An antibody Fv against a bacterial DUF2442 domain-containing protein

The starting design is an antibody Fv that sits across two neighbouring surfaces of a bacterial DUF2442 domain-containing protein, its heavy chain against a helix and its light chain against strands and a loop. All structures and binding outcomes here are computed, not measured.

Target sequence: MLLDVVKVTPSEHRWLVLDFENGEKRCFDMRPLLDQKPWDRIKSATLFERVFIENGTVAWPGNIDIAPETLYDLSVPVPS

Starting design: VH: QVQLVQSGAEVKKPGASVKVSCKASGYTFTDYPMHWVRQAPGQGLEWMGYINPQTGEAKYNEKFKGKATMTSDTSASTAYMELSSLRSDDTAVYYCARYVEDDDEYTSYWGQGTTVTVSS VL: DIVMTQSPSTLSASVGDRVTITCKASQSVIIFVAWYQQKPGKAPKLLISDASNLQSGVPSRFSGSGSGTEFTLTISSLQPDDFATYFCQQEFLIPRTFGQGTKLEIK

Predicted starting complex, target first:
């Protein structure tokens, strides 16, 4: 089942804190992707922080996004 | 070699404003936000916010919204922080800092600090 | 805001002692804690990044550990140069927040 991301908060270590529509909060390590196209275009800290929610997933200016199933499947739960 | 050089000490009266500068060298200025940290006499460190030199937008610690205005001049590789409506409790040392969190390089660079003294 | 609670606030110790300073975060910061040393009149000096990464030029008697909400800085054999104030800082989310500091004093 595809879950929408409803909120994203960038970390200064290129992690993303993600709130999913089912109420789950998860952390995603973006660093392994930042050496690959197209995410190499947002590698700098000042570009990475411009992340926003678009169409139920995470996106950056320049039509750069990432699949919501990738975010869910490869993220880890936020410890309480 | 990364270097952050801040403007000199300032003595101001209550109600005035002050603008502190932080000139950066040795790295691509627009790749990293410039952070500001304050330390009142005998006190700990307080993170004030940062300026994103790519967008010109700042993010502030809520405590300092309305007090501090952070800007940058990318052509001069210089960040600025202006403090308005100064009060005696704005007396502090103000640091600029750049954090490095890329690849295998995990460090920070700090300016020498700018002492701002507010007295009648 | 993530609150960093540092203990103790003041620590008296002798040269050669092993000292431990702790920081507790109000929520998980994963590993993203830095430790700073500050001497009077000087900018903070980074000792440890990412909870345990010793910075270049920092003596090996300094070490850091922890993850999640609890972090420690340890000096295995205190030297005269180590008498200073120490701060932890979380670097996971803005606003970045510091612990209140630990003043390490000569006994």
């Amino acid at each position: 089942m595809l879950l929408d991301v409803v909120k994203v908060t960038p970390s200064e270590h290129r992690w993303l804190v993600l709130d999913f529509e089912n109420g789950e909060k998860r952390c995603f390590d973006m660093r392994p992707l930042l050496d690959q196209k197209p995410w190499d275009r947002i590698k700098s800290a000042t570009l990475f922080e411009r992340v926003f929610i678009e169409n139920g997933t995470v996106a950056w200016p320049g039509n750069i996004d990432i699949a919501p199933e990738t975010l869910y499947d490869l993220s880890v739960p936020v410890p309480s | 070699q990364v270097q952050l050089v801040q403007s000199g000490a300032e003595v101001k009266k209550p109600g005035a404003s002050v603008k502190v500068s932080c000139k950066a060298s040795g790295y691509t200025f627009t790749d990293y936000p410039m952070h500001w940290v304050r330390q009142a006499p005998g006190q700990g460190l307080e993170w004030m916010g940062y300026i994103n030199p790519q967008t010109g937008e700042a993010k502030y610690n809520e405590k300092f919204k309305g007090k501090a205005t952070m800007t940058s001049d990318t052509s001069a590789s210089t960040a600025y922080m202006e403090l308005s409506s100064l009060r005696s409790d704005d007396t502090a040392v103000y640091y600029c800092a750049r954090y490095v969190e890329d690849d295998d390089e995990y460090t920070s660079y700090w300016g020498q600090g700018t002492t701002v003294t507010v007295s009648s | 805001d993530i609150v960093m609670t540092q203990s103790p606030s003041t620590l008296s110790a002798s040269v050669g002692d092993r000292v431990t300073i702790t920081c507790k975060a109000s929520q998980s910061v994963i590993i993203f804690v830095a430790w700073y040393q500050q001497k009077p009149g000087k900018a903070p000096k980074l000792l440890i990044s990412d909870a345990s990464n010793l910075q270049s030029g920092v003596p090996s008697r300094f070490s850091g550990s922890g993850s999640g909400t609890e972090f420690t800085l340890t000096i295995s054999s205190l030297q005269p140069d180590d008498f200073a104030t120490y701060f932890c800082q979380q670097e996971f989310l803005i606003p970045r927040t510091f612990g209140q500091g630990t003043k390490l004093e000569i006994k």

Numbering runs sequentially along each chain rather than following an antibody scheme. Heavy-chain Thr30, Tyr50 and Asn52 make hydrogen bonds to the target helix at Thr46 and Glu49. Light-chain Ile30, Phe32 and Phe92 cover a patch that includes target His13, Trp15, Val17 and Cys27, while light-chain Arg96 forms a salt bridge with target Glu12. Each design is compared with the parent sequence, meaning the best one so far.

1. Is heavy-chain Asn52→Tyr/light-chain Phe32→His likely to gain or lose affinity? Prediction: likely to lose it. In the parent sequence, Asn52 hydrogen-bonds to target Glu49 and the backbone of Thr46, while Phe32 rests against target His13 and Trp15. The variant cannot be placed reliably on the target. Tyrosine may crowd the helix, and histidine may be too polar beside the tryptophan, but their effects cannot be separated.

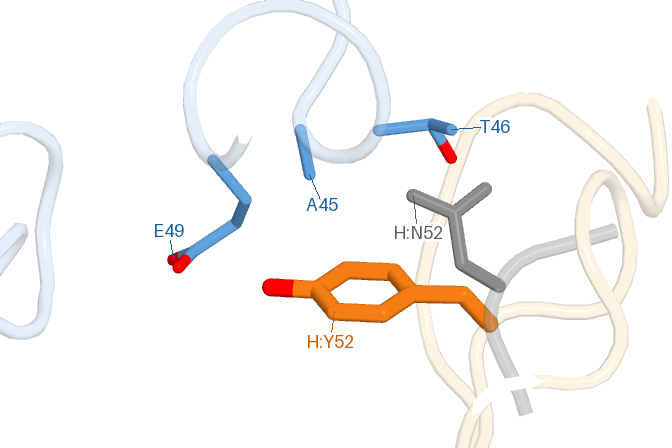
Heavy-chain Asn52→Tyr, with the old side chain gray, the new one orange, and target Ala45, Thr46 and Glu49 blue. Dashes in these pictures mark polar contacts in a single prediction; the text counts only contacts that most of the models share.

2. Does the antibody bind better with heavy-chain Asp31→Lys/Asp102→Lys? Prediction: no, worse. Asp31 originally lies against target Ser44, whereas Asp102 has no consistent partner. With both charges reversed, no dependable binding arrangement emerges. The added positive charge may be unwelcome, though the contacts do not establish why.

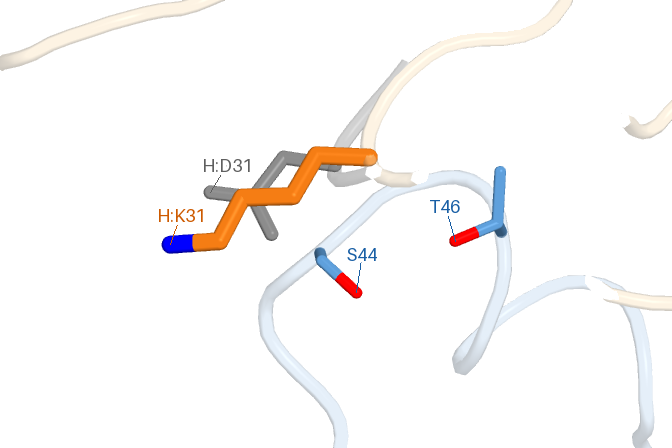
Heavy-chain Asp31→Lys beside target Ser44 and Thr46.

3. What is the binding outcome of heavy-chain Asn52→His/light-chain Ile94→Asn? Prediction: impaired binding. Ile94 only grazes target Glu12 in the parent sequence, so Asn52, with its hydrogen bonds, has more to lose. Again the variant's placement is uncertain. Both designs with a ring at heavy-chain position 52 fare worse, suggesting limited room, although each carries a second replacement.

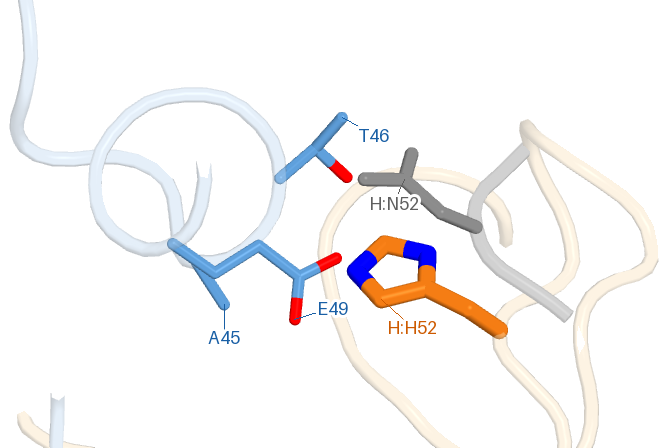
Heavy-chain Asn52→His beside target Ala45, Thr46 and Glu49.

4. True or false: the heavy-chain Tyr32→Asp variant and the parent sequence bind about equally? Prediction: false, the variant binds better. Tyrosine brushes target Thr46, and aspartate makes similarly faint contact with Ala45 and Thr46, so direct contacts explain little. These target residues begin a helix, where a negative charge is often favourable, which may account for the gain. This design becomes the parent sequence.

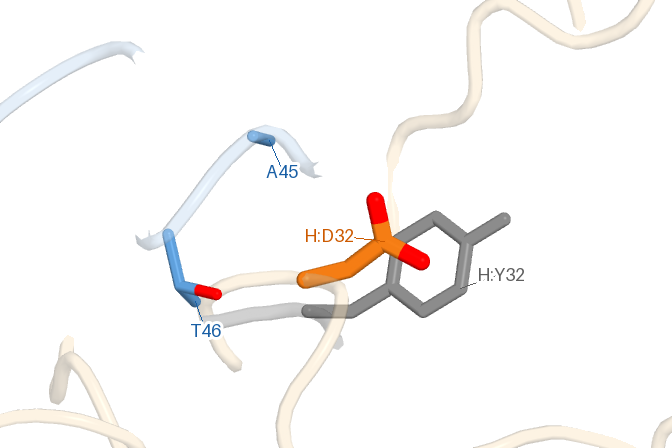
Heavy-chain Tyr32→Asp near target Ala45 and Thr46.

5. What does heavy-chain Tyr106→Lys/light-chain Asp50→Ser do to affinity? Prediction: lowers it. Both original residues engage target His13, tyrosine through packing and aspartate through a hydrogen bond. Serine scarcely reaches it, and lysine sits near the like charge of target Arg31. A new backbone hydrogen bond between heavy-chain Glu101 and target Arg14 apparently cannot offset the looser hold and probable repulsion.

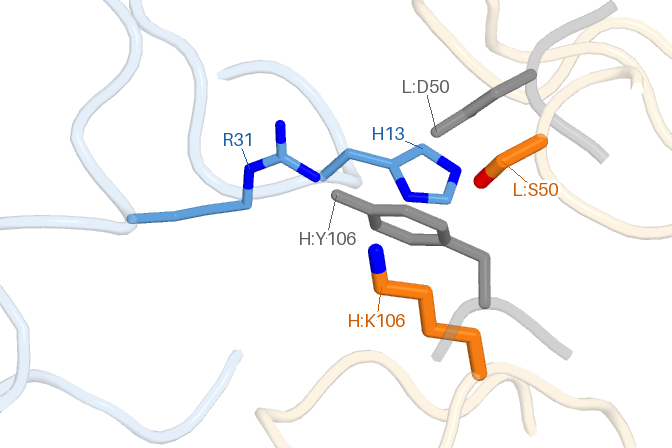
Heavy-chain Tyr106→Lys/light-chain Asp50→Ser with target His13 and Arg31.

6. Does heavy-chain Asn52→Ala/light-chain Asp50→Ser favour binding or disfavour it? Prediction: neither, it seems. Neither new residue keeps a steady contact, and heavy-chain Thr30 and Asp31 lose interactions around the start of the target helix. Meanwhile, light-chain Glu91 gains a backbone hydrogen bond to target His13, and light-chain Phe92 meets target Trp15, perhaps compensating. The hydrogen bonds of Asn52 thus appear dispensable in this setting. The parent sequence stays.

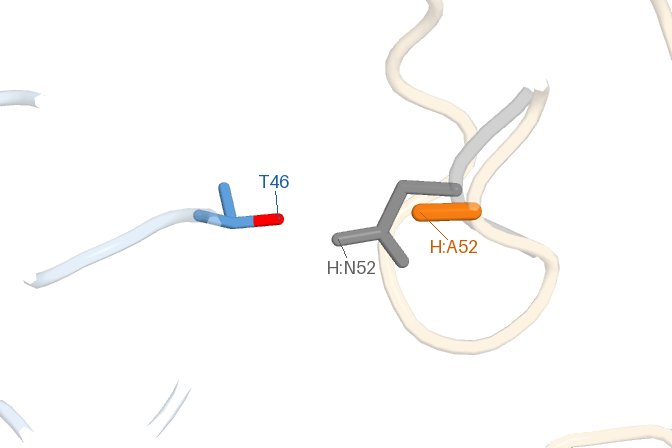
Heavy-chain Asn52→Ala near target Thr46, with the old binder laid onto the new pose.

7. Is affinity likely to rise or fall with heavy-chain Asp31→Tyr/Asn52→Val? Prediction: likely to fall. Asp31 touches target Ser44 and makes backbone hydrogen bonds with Ala45 and Thr46, none of which tyrosine retains. Valine only skims Thr46, and heavy-chain Thr30, Pro33 and Tyr50 also lose contacts with the helix. The bulky tyrosine, the branched valine or both may unseat these loops.

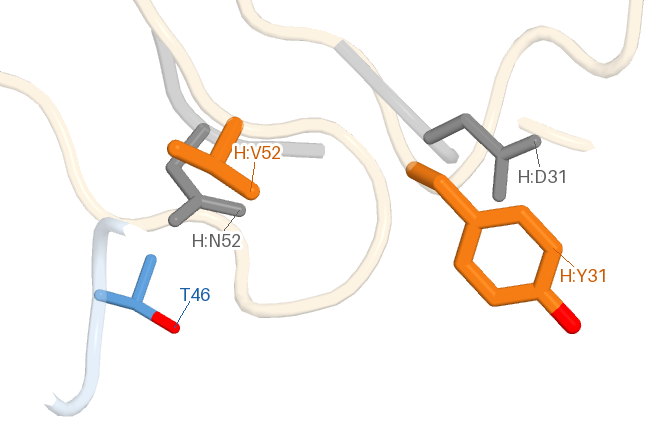
Heavy-chain Asp31→Tyr/Asn52→Val near target Thr46, with the old binder laid onto the new pose.

8. Does the antibody bind better with heavy-chain Gln54→Leu/light-chain Arg96→Tyr? Prediction: yes, better. Leucine covers target Thr46 and Leu47 as glutamine does, and its nonpolar side chain plausibly suits them better. Tyrosine gives up the salt bridge to target Glu12 but stays against that residue, joined by heavy-chain Tyr99. Either replacement could be responsible, and both are carried forward.

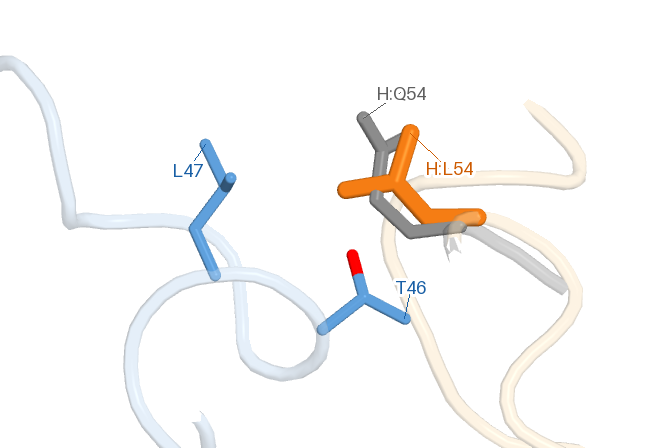
Heavy-chain Gln54→Leu beside target Thr46 and Leu47.

9. How does binding fare with heavy-chain Asp32→Ser? Prediction: it is impaired. Aspartate lightly touches target Ala45 and Thr46, and serine only Thr46, a difference too small to explain much. Since aspartate outranks both a large and a small neutral residue here, its charge seems a likelier advantage than its size.

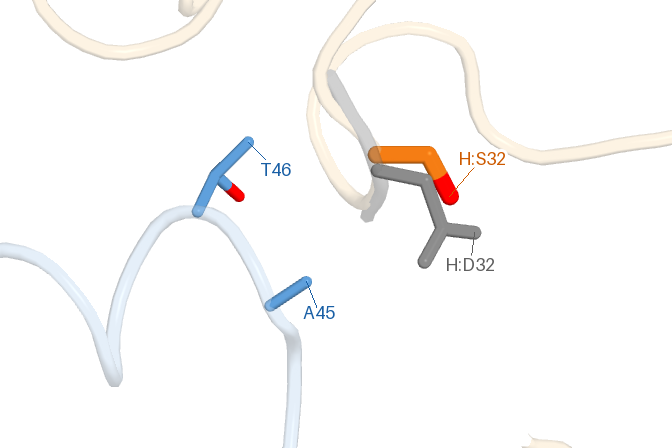
Heavy-chain Asp32→Ser near target Ala45 and Thr46.

10. True or false: heavy-chain Tyr106→Lys leaves binding about equal to that of the parent sequence? Prediction: false, the variant binds worse. The ring's contact with target His13 disappears, and lysine again approaches target Arg31. This isolates one replacement from design 5 and shows it is unfavourable alone, probably through lost packing, charge repulsion or both.

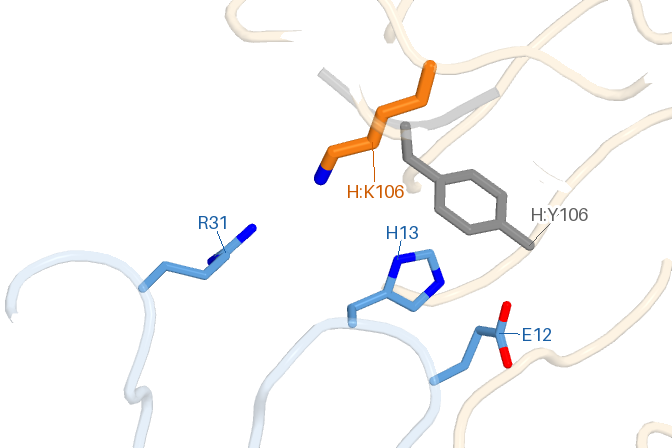
Heavy-chain Tyr106→Lys with target Glu12, His13 and Arg31.

11. What does light-chain Ile30→Ser do to affinity? Prediction: lowers it sharply. In the parent sequence, isoleucine nestles against target Cys27 and Val78. With serine, the antibody has no reliable placement. A small polar side chain presumably cannot cover this hydrophobic patch, which suggests that Ile30 anchors the light chain.

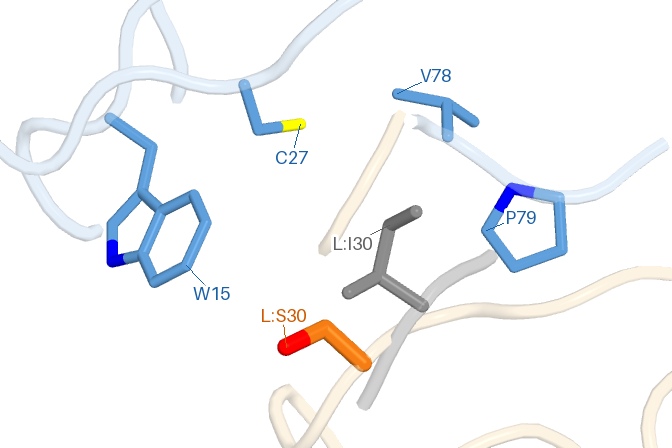
Light-chain Ile30→Ser with target Trp15, Cys27, Val78 and Pro79.

12. Does heavy-chain Tyr106→Phe/light-chain Phe32→Leu favour binding or disfavour it? Prediction: disfavours it. Both new residues keep the old partners, target His13 for phenylalanine and His13 and Trp15 for leucine. Light-chain Glu91 gains packing with target His13, while heavy-chain Pro33 loses target Ala45. These contacts leave the result unexplained, though the missing hydroxyl or the lost aromatic ring could matter.

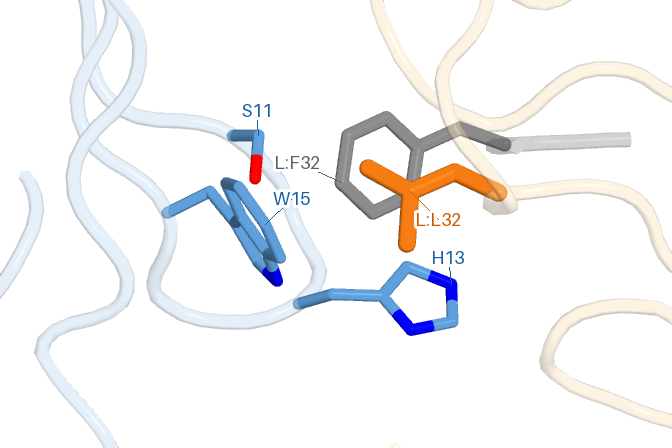
Light-chain Phe32→Leu beside target Ser11, His13 and Trp15.

13. Is heavy-chain Pro33→Leu/light-chain Ile30→Asp likely to gain or lose affinity? Prediction: likely to lose a great deal. Leucine keeps proline's contact with target Thr46 but not Ala45. Aspartate abandons target Cys27 and Val78 and merely brushes Trp15, and new packing elsewhere on target Glu12 and His13 does not make up the difference. Given design 11, putting a charge in place of the hydrophobic Ile30 is the likelier cause.

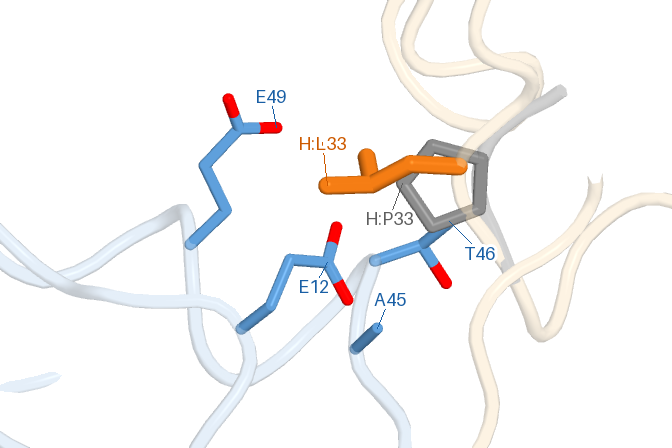
Heavy-chain Pro33→Leu with target Glu12, Ala45, Thr46 and Glu49.

14. Does the antibody bind better with heavy-chain Pro33→Leu/light-chain Glu91→Asp? Prediction: yes, far better. Where proline meets target Ala45 and Thr46, leucine now spans Glu12, Thr46 and Glu49, linking loop and helix. The shorter aspartate leaves target Glu12, keeps a hydrogen bond to His13 and adds a backbone one. Light-chain Tyr96 gains a hydrogen bond to target Glu12, although some contacts vanish, including a salt bridge from light-chain Asp50 to target Arg31. Aspartate may make room for leucine, but neither earns the credit alone. Both enter the parent sequence.

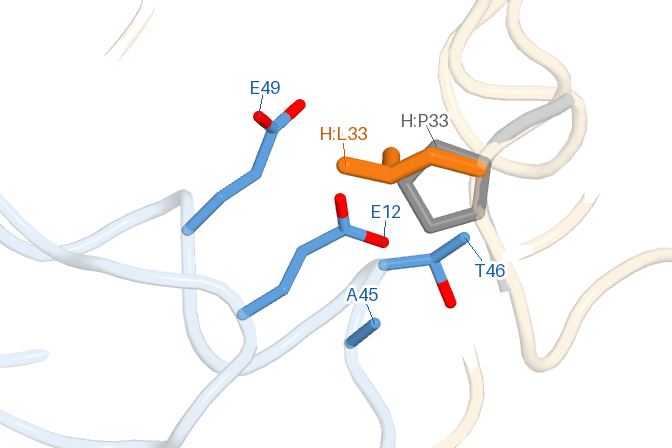
Heavy-chain Pro33→Leu among target Glu12, Ala45, Thr46 and Glu49.

15. What is the binding outcome of heavy-chain His35→Tyr? Prediction: severely impaired binding. Tyrosine hydrogen-bonds to target Glu12, as histidine does, and also presses against it. However, heavy-chain Leu33 loses that residue, and backbone hydrogen bonds disappear from heavy-chain Asp31 to target Thr46 and from light-chain Asp91 to target His13. Despite gains elsewhere, the larger ring seems to disturb a close fit.

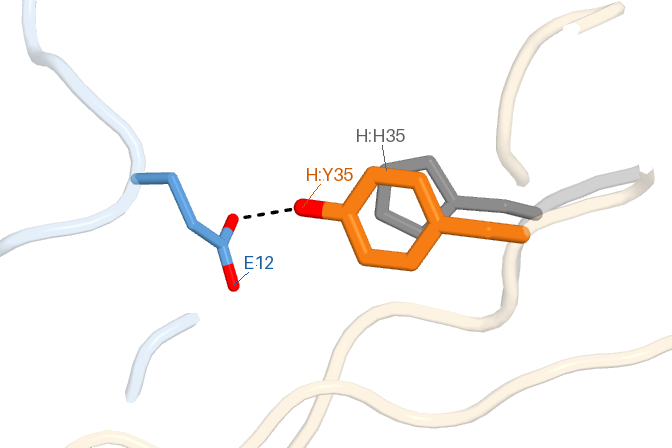
Heavy-chain His35→Tyr beside target Glu12.

16. True or false: heavy-chain Tyr99→Leu/light-chain Phe32→Leu binds about as well as the parent sequence? Prediction: false, it binds far worse. Position 99 stays at the fringe of target Glu12, while light-chain Leu32 keeps target Trp15 but loses His13. Heavy-chain Leu33 and His35 also let go of Glu12, and new salt bridges to target Arg31 apparently cannot compensate. Both designs containing Phe32→Leu fall behind, which implicates the missing ring without isolating it.

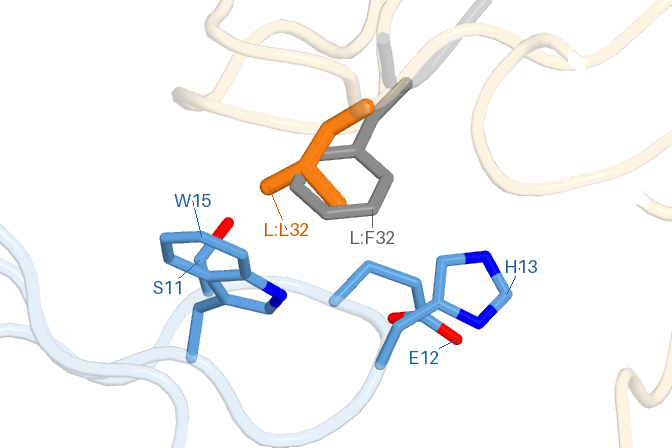
Light-chain Phe32→Leu with target Ser11, Glu12, His13 and Trp15.

Design 14 is the best overall and is predicted to bind far better than the start, with a confidently modelled interface. It carries heavy-chain Tyr32→Asp/Pro33→Leu/Gln54→Leu and light-chain Glu91→Asp/Arg96→Tyr.

Final design: VH: QVQLVQSGAEVKKPGASVKVSCKASGYTFTDDLMHWVRQAPGQGLEWMGYINPLTGEAKYNEKFKGKATMTSDTSASTAYMELSSLRSDDTAVYYCARYVEDDDEYTSYWGQGTTVTVSS VL: DIVMTQSPSTLSASVGDRVTITCKASQSVIIFVAWYQQKPGKAPKLLISDASNLQSGVPSRFSGSGSGTEFTLTISSLQPDDFATYFCQQDFLIPYTFGQGTKLEIK

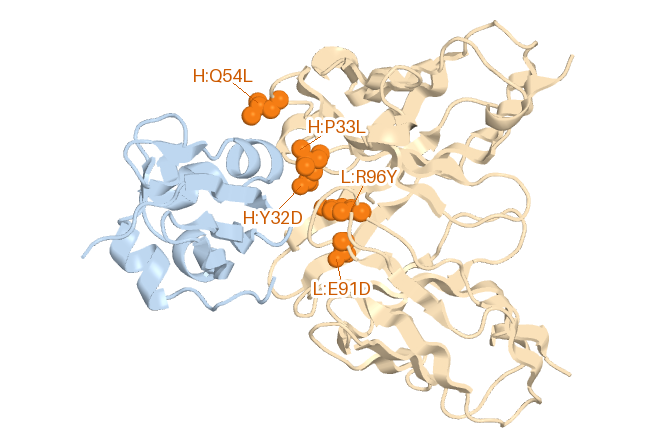
The final complex, with the target pale blue, the binder pale orange and side chains that differ from the start as orange spheres.

What does this target want from a binder? On its hydrophobic patch around Trp15, Val17 and Cys27, the predictions favour nonpolar cover from light-chain Ile30, Phe92 and, probably, an aromatic ring at light-chain position 32. Around target Glu12 and His13, they favour closely fitted hydrogen-bonding partners (heavy-chain His35, light-chain Asp91 and Tyr96), supported by the ring of heavy-chain Tyr106. Along the helix, the preferred heavy chain has aspartate at 32, leucines at 33 and 54, backbone hydrogen bonds from Thr30 and Asp31, and Tyr50 and a compact residue at 52 facing target Glu49.

The predictions argue against a polar or charged residue at light-chain position 30, lysine near target Arg31, and extra bulk at heavy-chain position 35 or, less certainly, 52. Overall, they appear to favour a snug fit across loop and helix more than additional salt bridges.